Researcher: The target is a bacterial addiction module antidote protein of the HigA family.

Target sequence: MKIPTHRPPTHPGEMLLEEFMIDQSLTPQKIAESIGVTEQQIVDLIAGKQHITPSLALRLSRFFGISVDFWMNLQVRWDLLYYAQQAEAEFLNTINPFVA

Starting minibinder: DSKKIISLLPEETQKEIKESLDDPSLAAEILQEALLTYEPSEEELKKKGVTPERWRYKQEIAELSKGYPLSQGFWERYVRRAFQ

Here is the predicted structure of the unmutated complex.
């Protein structure tokens, strides 16, 4: 499967909402209370306004019973695709690969 | 939705999972192995309303669950929801 390059990648917060919260009828408040963060942090994550930090990934890993790697991979994937395609592509094109 | 994901598996596998519900650990293991070994066609995915991306994320969770005991509860609840 190839991720389209002309639209933004799925943000980890959208994945959290659509794949983990809706199916299990979980609210931002319930998650926040369970993992010791503010409700606003969960709302901001869902809205794409906050990154999954390692601390948050560890908390989500414990709460949902999913490897921390899953959560971190979502964030890395989004960061790499988003920034490479949206914010920094111009400068990246000026860097030549190393030739030994 | 766990129902949609499980419905994509071969019918024999779906039956095996359903028949194992009184042993949640076994049912969860059957599902995880099925996710790692079966590839539904694009037509089957479309028919069930499951994007290839959603299917791949479930496979990734299953792969990362190997040797990760905390994932057992996640998969047991996942299977249970499909047959509620």
């Amino acid at each position: 499967m190839k991720i389209p390059t002309h639209r933004p990648p799925t943000h980890p917060g959208e994945m959290l909402l659509e794949e983990f919260m809706i199916d299990q009828s979980l609210t931002p408040q319930k998650i926040a209370e369970s993992i010791g963060v503010t409700e606003q942090q969960i709302v901001d994550l869902i809205a794409g306004k906050q990154h999954i930090t390692p601390s948050l990934a560890l908390r989500l890993s414990r709460f949902f019973g999913i490897s921390v790697d899953f959560w971190m991979n979502l964030q890395v994937r989004w960061d790499l695709l988003y920034y490479a395609q949206q914010a920094e592509a111009e400068f990246l094109n000026t860097i030549n690969p190393f030739v030994a | 939705d766990s129902k949609k994901i499980i419905s994509l598996l071969p019918e024999e596998t779906q039956k095996e999972i359903k028949e194992s519900l009184d042993d949640p650990s076994l049912a969860a293991e059957i599902l995880q192995e099925a996710l790692l070994t079966y590839e539904p066609s694009e037509e089957e995915l479309k028919k069930k309303g499951v994007t290839p991306e959603r299917w791949r994320y479930k496979q990734e969770i299953a792969e990362l669950s190997k040797g990760y005991p905390l994932s057992q509860g996640f998969w047991e609840r996942y299977v249970r929801r499909a047959f509620q």

Modeller: Every structure and effect here comes from computational prediction, with nothing measured in a lab.

Researcher: Up, down or flat: how does the binder mutation E53W affect predicted binding?

Modeller: Flat. E53, in the binder's fifth helix, hydrogen-bonds to target T10, whereas tryptophan finds no lasting partner. Binder E60 also loses its salt bridge to target R77, while binder R54 gains one to target D23. These changes may offset each other. The starting design remains the incumbent.

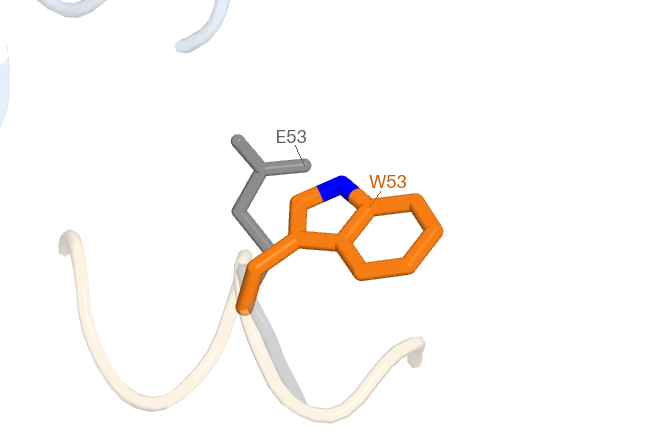
E53W is shown with the old binder overlaid on the new pose, the old side chain gray and the new one orange; target residues, blue in close-ups, are too distant to appear here. Here and below, any dashes link polar atoms that lie close in one sampled model; the text goes by what most predictions agree on, which may be fewer bonds.

Researcher: Tell me if R54H compromises binding.

Modeller: No, predicted binding is intact. R54, also in helix 5, lies against target E19 and forms a salt bridge with it. Histidine hydrogen-bonds to the same glutamate, which seems an adequate substitute. The incumbent stays.

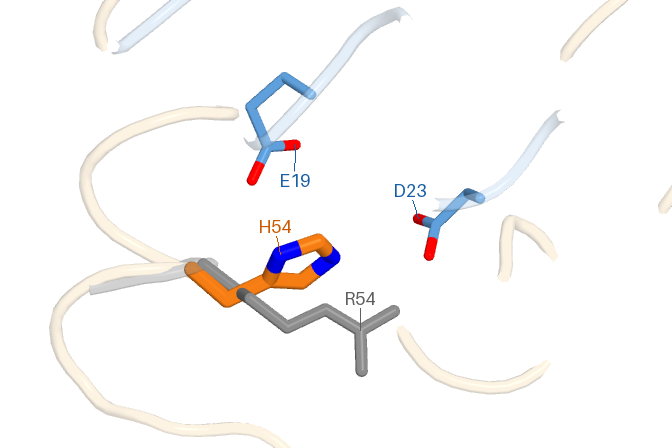
R54H is shown beside target E19 and D23, with the old binder overlaid on the new pose.

Researcher: Does E53I leave binding better or worse than the incumbent's?

Modeller: Better, by the prediction. Isoleucine gives up the hydrogen bond to target T10 and makes no steady contact of its own. Elsewhere, binder R77 gains a hydrogen bond to the backbone of target G65, and binder E60 loses its salt bridge to target R77. Tryptophan also removes the glutamate, without benefit, so shedding the charge is not a sufficient explanation, and the contacts leave the cause unclear. E53I is carried forward.

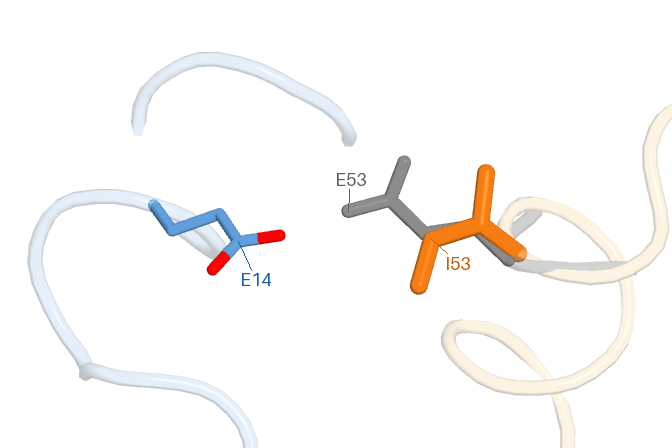
E53I is shown near target E14, with the old binder overlaid on the new pose.

Researcher: Is Y57R expected to enhance or reduce affinity?

Modeller: It is expected to enhance it greatly. In the incumbent, Y57 of helix 5 rests against target T10, E14, M15, E18 and E19, with a hydrogen bond to E14. Arginine keeps those neighbours and forms salt bridges with target E14 and E19. Its long stem can cover the same surface while its positive tip complements the acidic patch, which probably outweighs the nearby like charge of target R7. Binder I53 now touches that R7 too. Y57R joins E53I in the incumbent.

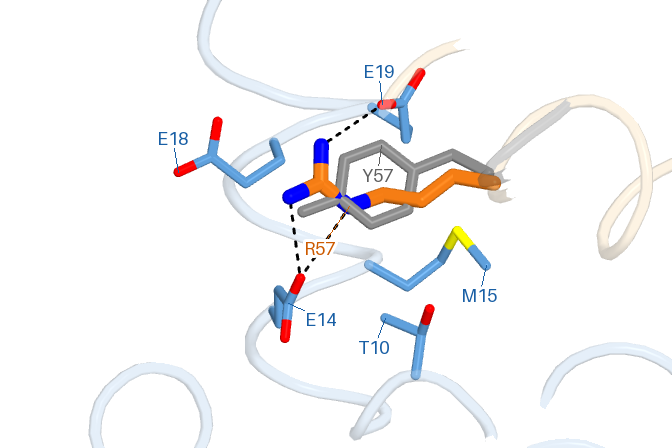
Y57R is shown among target T10, E14, M15, E18 and E19.

Researcher: Does predicted binding go up, go down or stay flat with L64K/L70F?

Modeller: Down, by a lot. L64 in helix 5 sits against target F70, L74 and R77, and L70 in helix 6 against target G65, I66 and S67. In the variant the binder shifts: lysine meets target I66 and F70, bonds backbone to backbone with S67 and pairs with D69, while phenylalanine lies against target R62. The new salt bridge apparently cannot make up for the disturbed packing, though neither mutation can be blamed alone. Both leucines stay.

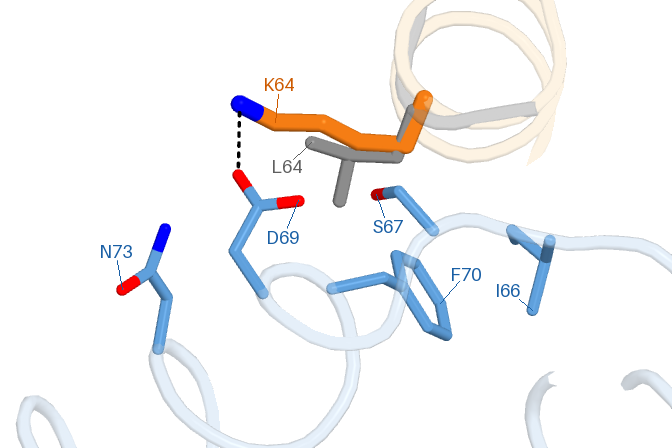
L64K is shown with target I66, S67, D69, F70 and N73, with the old binder overlaid on the new pose.

Researcher: Does E60P compromise binding?

Modeller: Yes, predicted binding is severely compromised. Binder E60 hydrogen-bonds to the side chain and backbone of target T10 and leans on M15. Proline only grazes target M15, F70 and R77, and the binder changes position. It cannot replace those bonds, and with no backbone amide hydrogen it probably strains helix 5 as well. The variant is dropped.

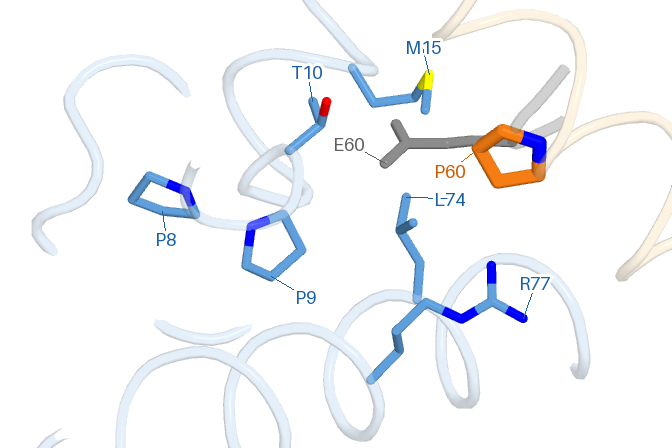
E60P is shown with target P8, P9, T10, M15, L74 and R77.

Researcher: Tell me whether Y68N/L70D binds better or worse than the incumbent.

Modeller: Better, as modelled. Binder Y68, in the loop between helices 5 and 6, touches target S67 and D69, and binder L70 covers target G65 through S67. Each replacement touches only S67. However, binder S71 now reaches target I66, binder F74 forms a backbone hydrogen bond with target G65, and binder R77 switches from the backbone of target G65 to that of F64. The small polar residues may let helix 6 settle more favorably, but their separate contributions are unknown. Both enter the incumbent.

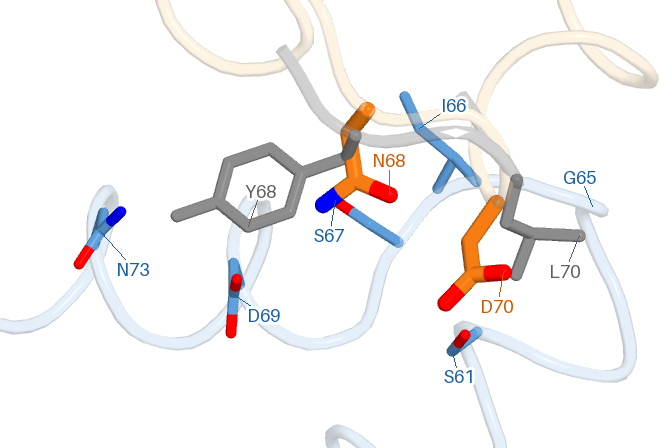
Y68N/L70D is shown with target S61, G65, I66, S67, D69 and N73.

Researcher: Does E60F/L64F reduce how well the binder holds onto the target?

Modeller: Yes, the predicted hold is much reduced. The ring at 60 lies against target L74 and R77, previously neighbours of binder L64, and the ring at 64 meets target F70 and N73. The glutamate's hydrogen bonds to target T10 vanish, and binder R57 loses touch with that threonine. Extra hydrophobic bulk seems a poor trade for this polar attachment, although the mutations are not separated. Neither is kept.

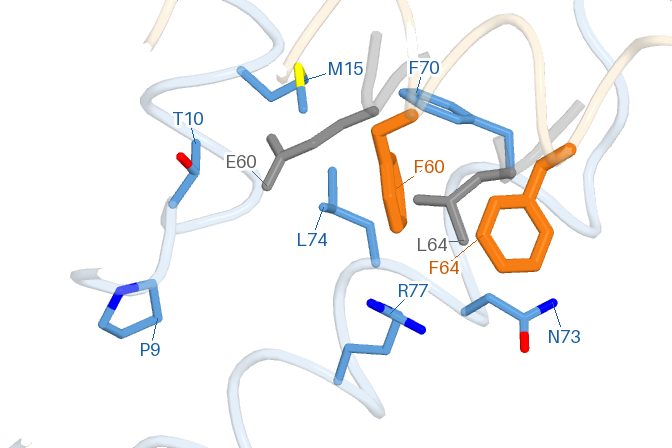
E60F/L64F is shown with target P9, T10, M15, F70, N73, L74 and R77.

Researcher: Is F74L expected to be affinity-enhancing or affinity-reducing?

Modeller: Expected to be reducing. F74 in helix 6 nestles against target F20 and I66, with its backbone bonded to target G65. Leucine touches G65 and I66 but loses F20 and the backbone bond, and binder R81 lets go of target Q24. Leucine is still hydrophobic, so the ring's size and shape probably matter. F74 stays.

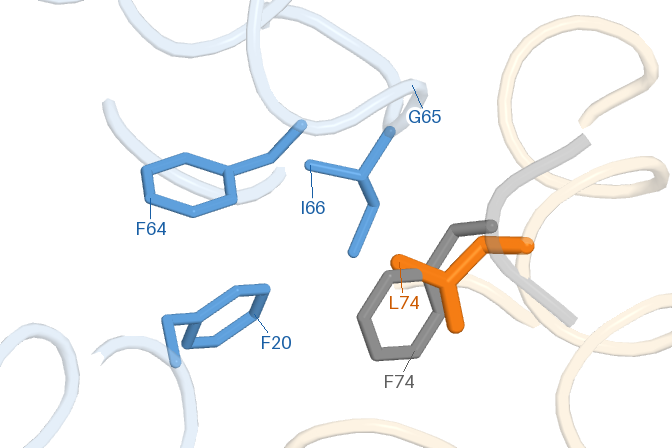
F74L is shown with target F20, F64, G65 and I66.

Researcher: Up, down or flat for K58N/E60H?

Modeller: Down, in the prediction. In helix 5, the salt bridge from K58 to target E19 becomes a hydrogen bond from neutral asparagine. Histidine at 60 touches target P9 and hydrogen-bonds to target T10, R77 and the P8 backbone, but gives up the T10 backbone and M15. Either the lost charge pair or the altered bonding could be responsible. The incumbent is unchanged.

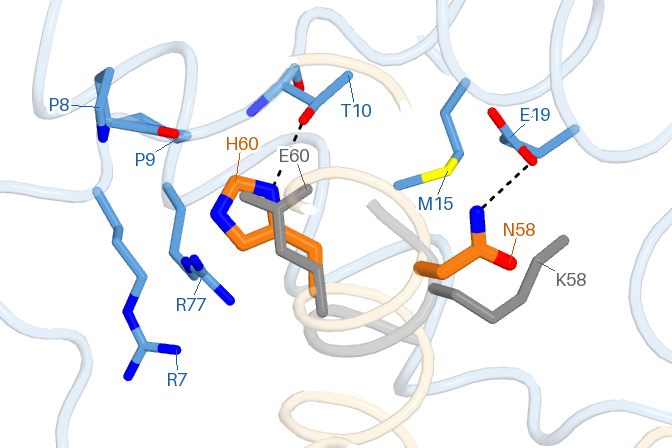
K58N/E60H is shown with target R7, P8, P9, T10, M15, E19 and R77.

Researcher: Tell me if S65T/G73S compromises binding.

Modeller: No, computed binding is about the same. S65 in helix 5 touches target I66, and threonine reaches target F70 as well. G73 in helix 6 only brushes target G65, whereas serine hydrogen-bonds to its backbone. The added contacts bring no evident advantage, so neither mutation is adopted.

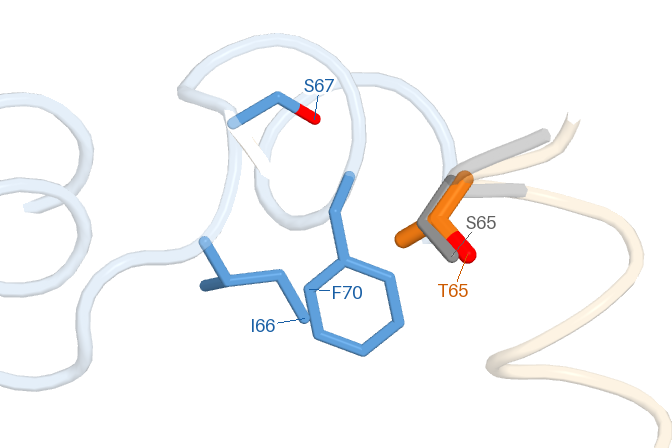
S65T, from the S65T/G73S variant, is shown with target I66, S67 and F70.

Researcher: And S65T alone: better or worse than the incumbent?

Modeller: Neither; predicted binding looks about equal. Threonine, with its extra methyl group, again contacts target I66 and F70, while binder R81 loses its grip on target Q24. Either small side chain appears to fit, and the comparison suggests that G73S adds little. S65 is retained.

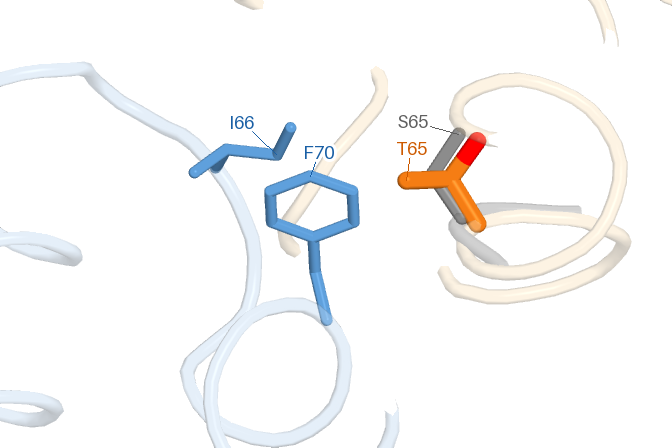
S65T is shown with target I66 and F70.

Researcher: Does R57K/E60R reduce the binder's hold on the target?

Modeller: Yes, the modelled hold is far weaker. In the current incumbent, R57 forms salt bridges with target E14, E18 and E19. Lysine keeps those to E14 and E18 only, and binder R54 also loses its bridge to E19. Arginine at 60 still touches target M15, but lacks the bonds to T10 and puts positive charge near target R77. Both mutations plausibly contribute, and neither is carried forward.

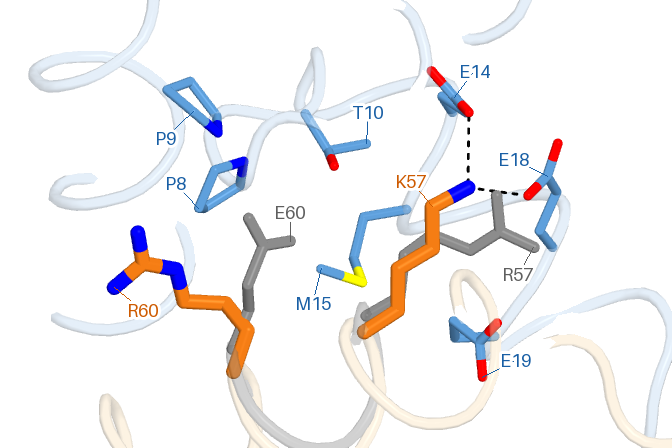
R57K/E60R is shown with target P8, P9, T10, E14, M15, E18 and E19.

Researcher: Is S71T/F74L expected to raise or lower affinity?

Modeller: It is expected to lower it sharply. S71 in helix 6 touches target I66 and hydrogen-bonds to both the side chain and backbone of target S67. Threonine keeps only the I66 contact, and leucine at 74 just skims target F20 and I66. The drop is larger than with F74L alone, which suggests that the serine's bonds matter, even though binder N68 picks up a bond to S67. The incumbent stands.

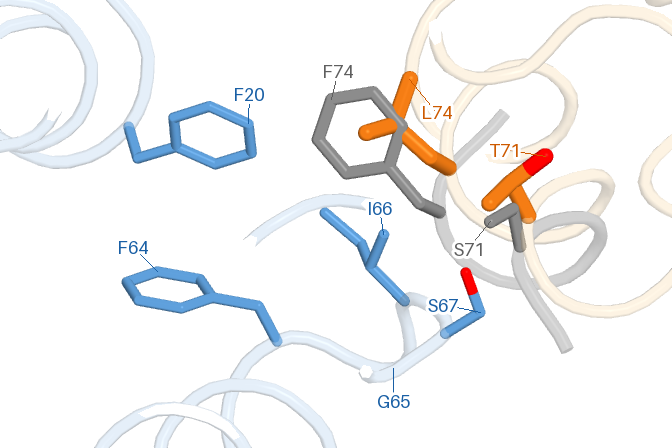
S71T/F74L is shown with target F20, F64, G65, I66 and S67.

Researcher: Up, down or flat: what does R57I do to predicted binding?

Modeller: Down, steeply. Isoleucine retains contact with target M15 and E19, but it is short and uncharged, so the salt bridges disappear along with the reach to T10 and E18. Binder I61 also parts from target F20. Hydrophobic contact alone seems insufficient beside these glutamates, and R57 stays.

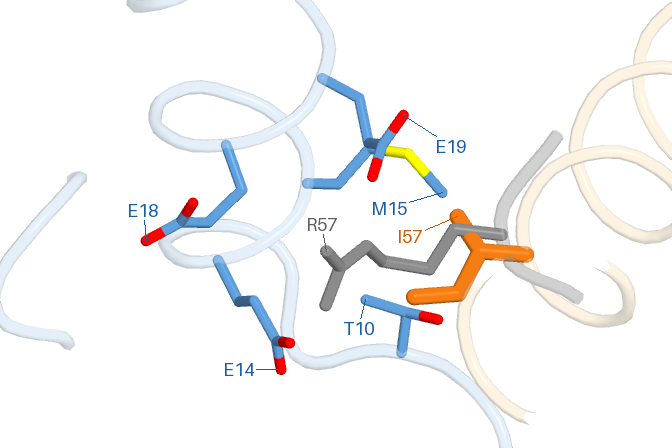
R57I is shown with target T10, E14, M15, E18 and E19.

Researcher: Tell me if R57Y, which restores the starting residue, compromises binding.

Modeller: Yes, computed binding is far weaker. Tyrosine lies against target T10, E14, M15, E18 and E19, but offers only a hydrogen bond to E14 in place of arginine's salt bridges. Binder R81 also leaves target Q24. Since the ring covers much the same surface, positive charge is the likeliest reason for arginine's advantage. R57 is kept.

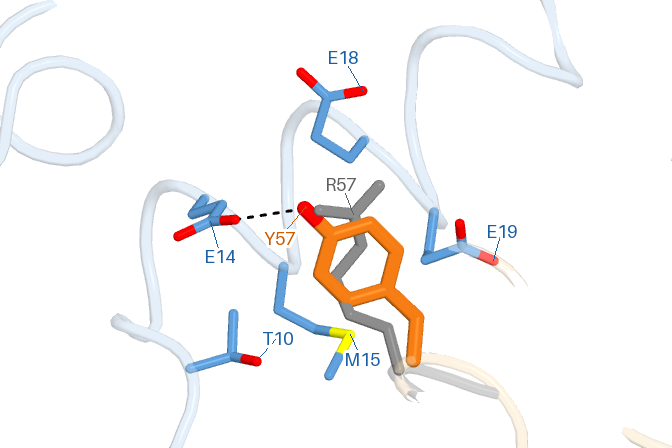
R57Y is shown with target T10, E14, M15, E18 and E19.

Researcher: Does F74K bind better or worse than the incumbent?

Modeller: Worse, by the prediction. Lysine still reaches target F20 and I66, but the backbone bond to target G65 goes. So do the bond from binder R77 to the backbone of target F64 and the contacts of binder R81 with target Q24. A flexible, charged chain probably seats helix 6 on this hydrophobic patch less well than the ring does. The variant is set aside.

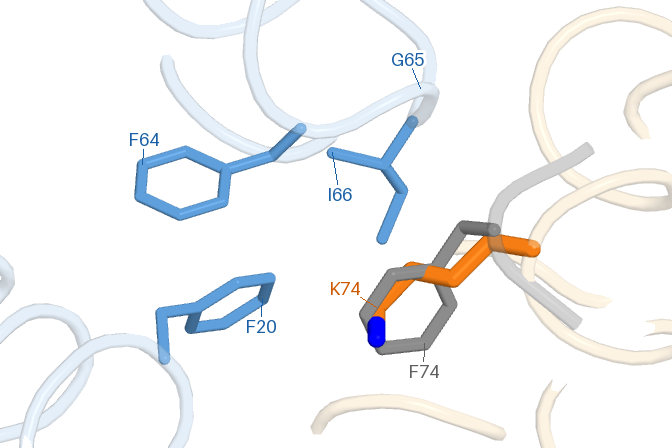
F74K is shown with target F20, F64, G65 and I66.

Researcher: Does R54K/S65F reduce how well the binder holds on?

Modeller: Yes, the predicted hold is reduced. Lysine preserves the salt bridges to target E19 and D23 but lacks arginine's hydrogen bond to the backbone of target E18. Phenylalanine at 65 meets target I66 and F70, while binder N68 and D70 lose contact with target S67. The ring may crowd that region, a plausible cause given the earlier tolerance of histidine at 54, but the two effects are not separated. Neither mutation is kept.

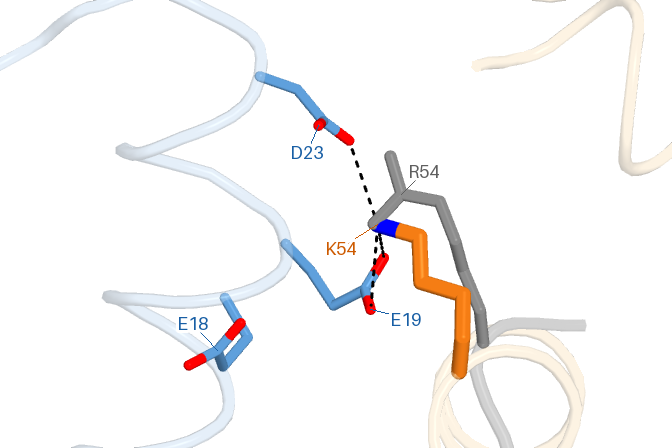
R54K, from the R54K/S65F variant, is shown with target E18, E19 and D23.

Researcher: Which design ranks highest overall?

Modeller: The one carrying E53I/Y57R/Y68N/L70D. It is predicted to bind far better than the starting design, and its interface is modelled with confidence.

Final sequence: DSKKIISLLPEETQKEIKESLDDPSLAAEILQEALLTYEPSEEELKKKGVTPIRWRRKQEIAELSKGNPDSQGFWERYVRRAFQ

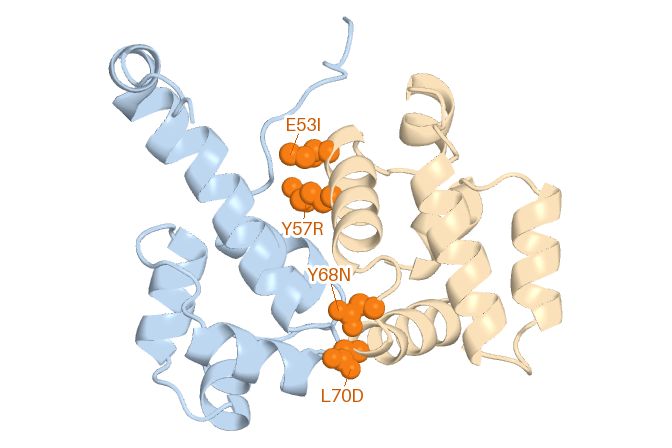
The whole final complex is shown with the target pale blue, the binder pale orange and the side chains changed by E53I/Y57R/Y68N/L70D as orange spheres.

Researcher: What does this target want from a binder?

Modeller: On helix 5, the predictions most clearly favor arginine at 57, facing target E14, E18 and E19, with binder R54 and K58 adding charge pairs nearby. They favor glutamate at 60, bonded to target T10; every variant replacing it fares worse, although only proline is tried alone. Binder I61 and L64 supply hydrophobic cover across target M15, F20, F70 and L74. Isoleucine is preferred at 53, for unclear reasons.

In the loop and helix 6, they favor phenylalanine at 74 against target F20 and I66, serine at 71 bonding to target S67, and the small polar binder residues N68 and D70 as a pair. Serine and threonine serve about equally at 65.

The predictions argue against tyrosine or isoleucine at 57, proline at 60, and leucine or lysine at 74. With less certainty, because the evidence comes from paired mutations, they also disfavor positive charge at 60 or 64, bulky rings at 60, 64 or 65, and threonine at 71.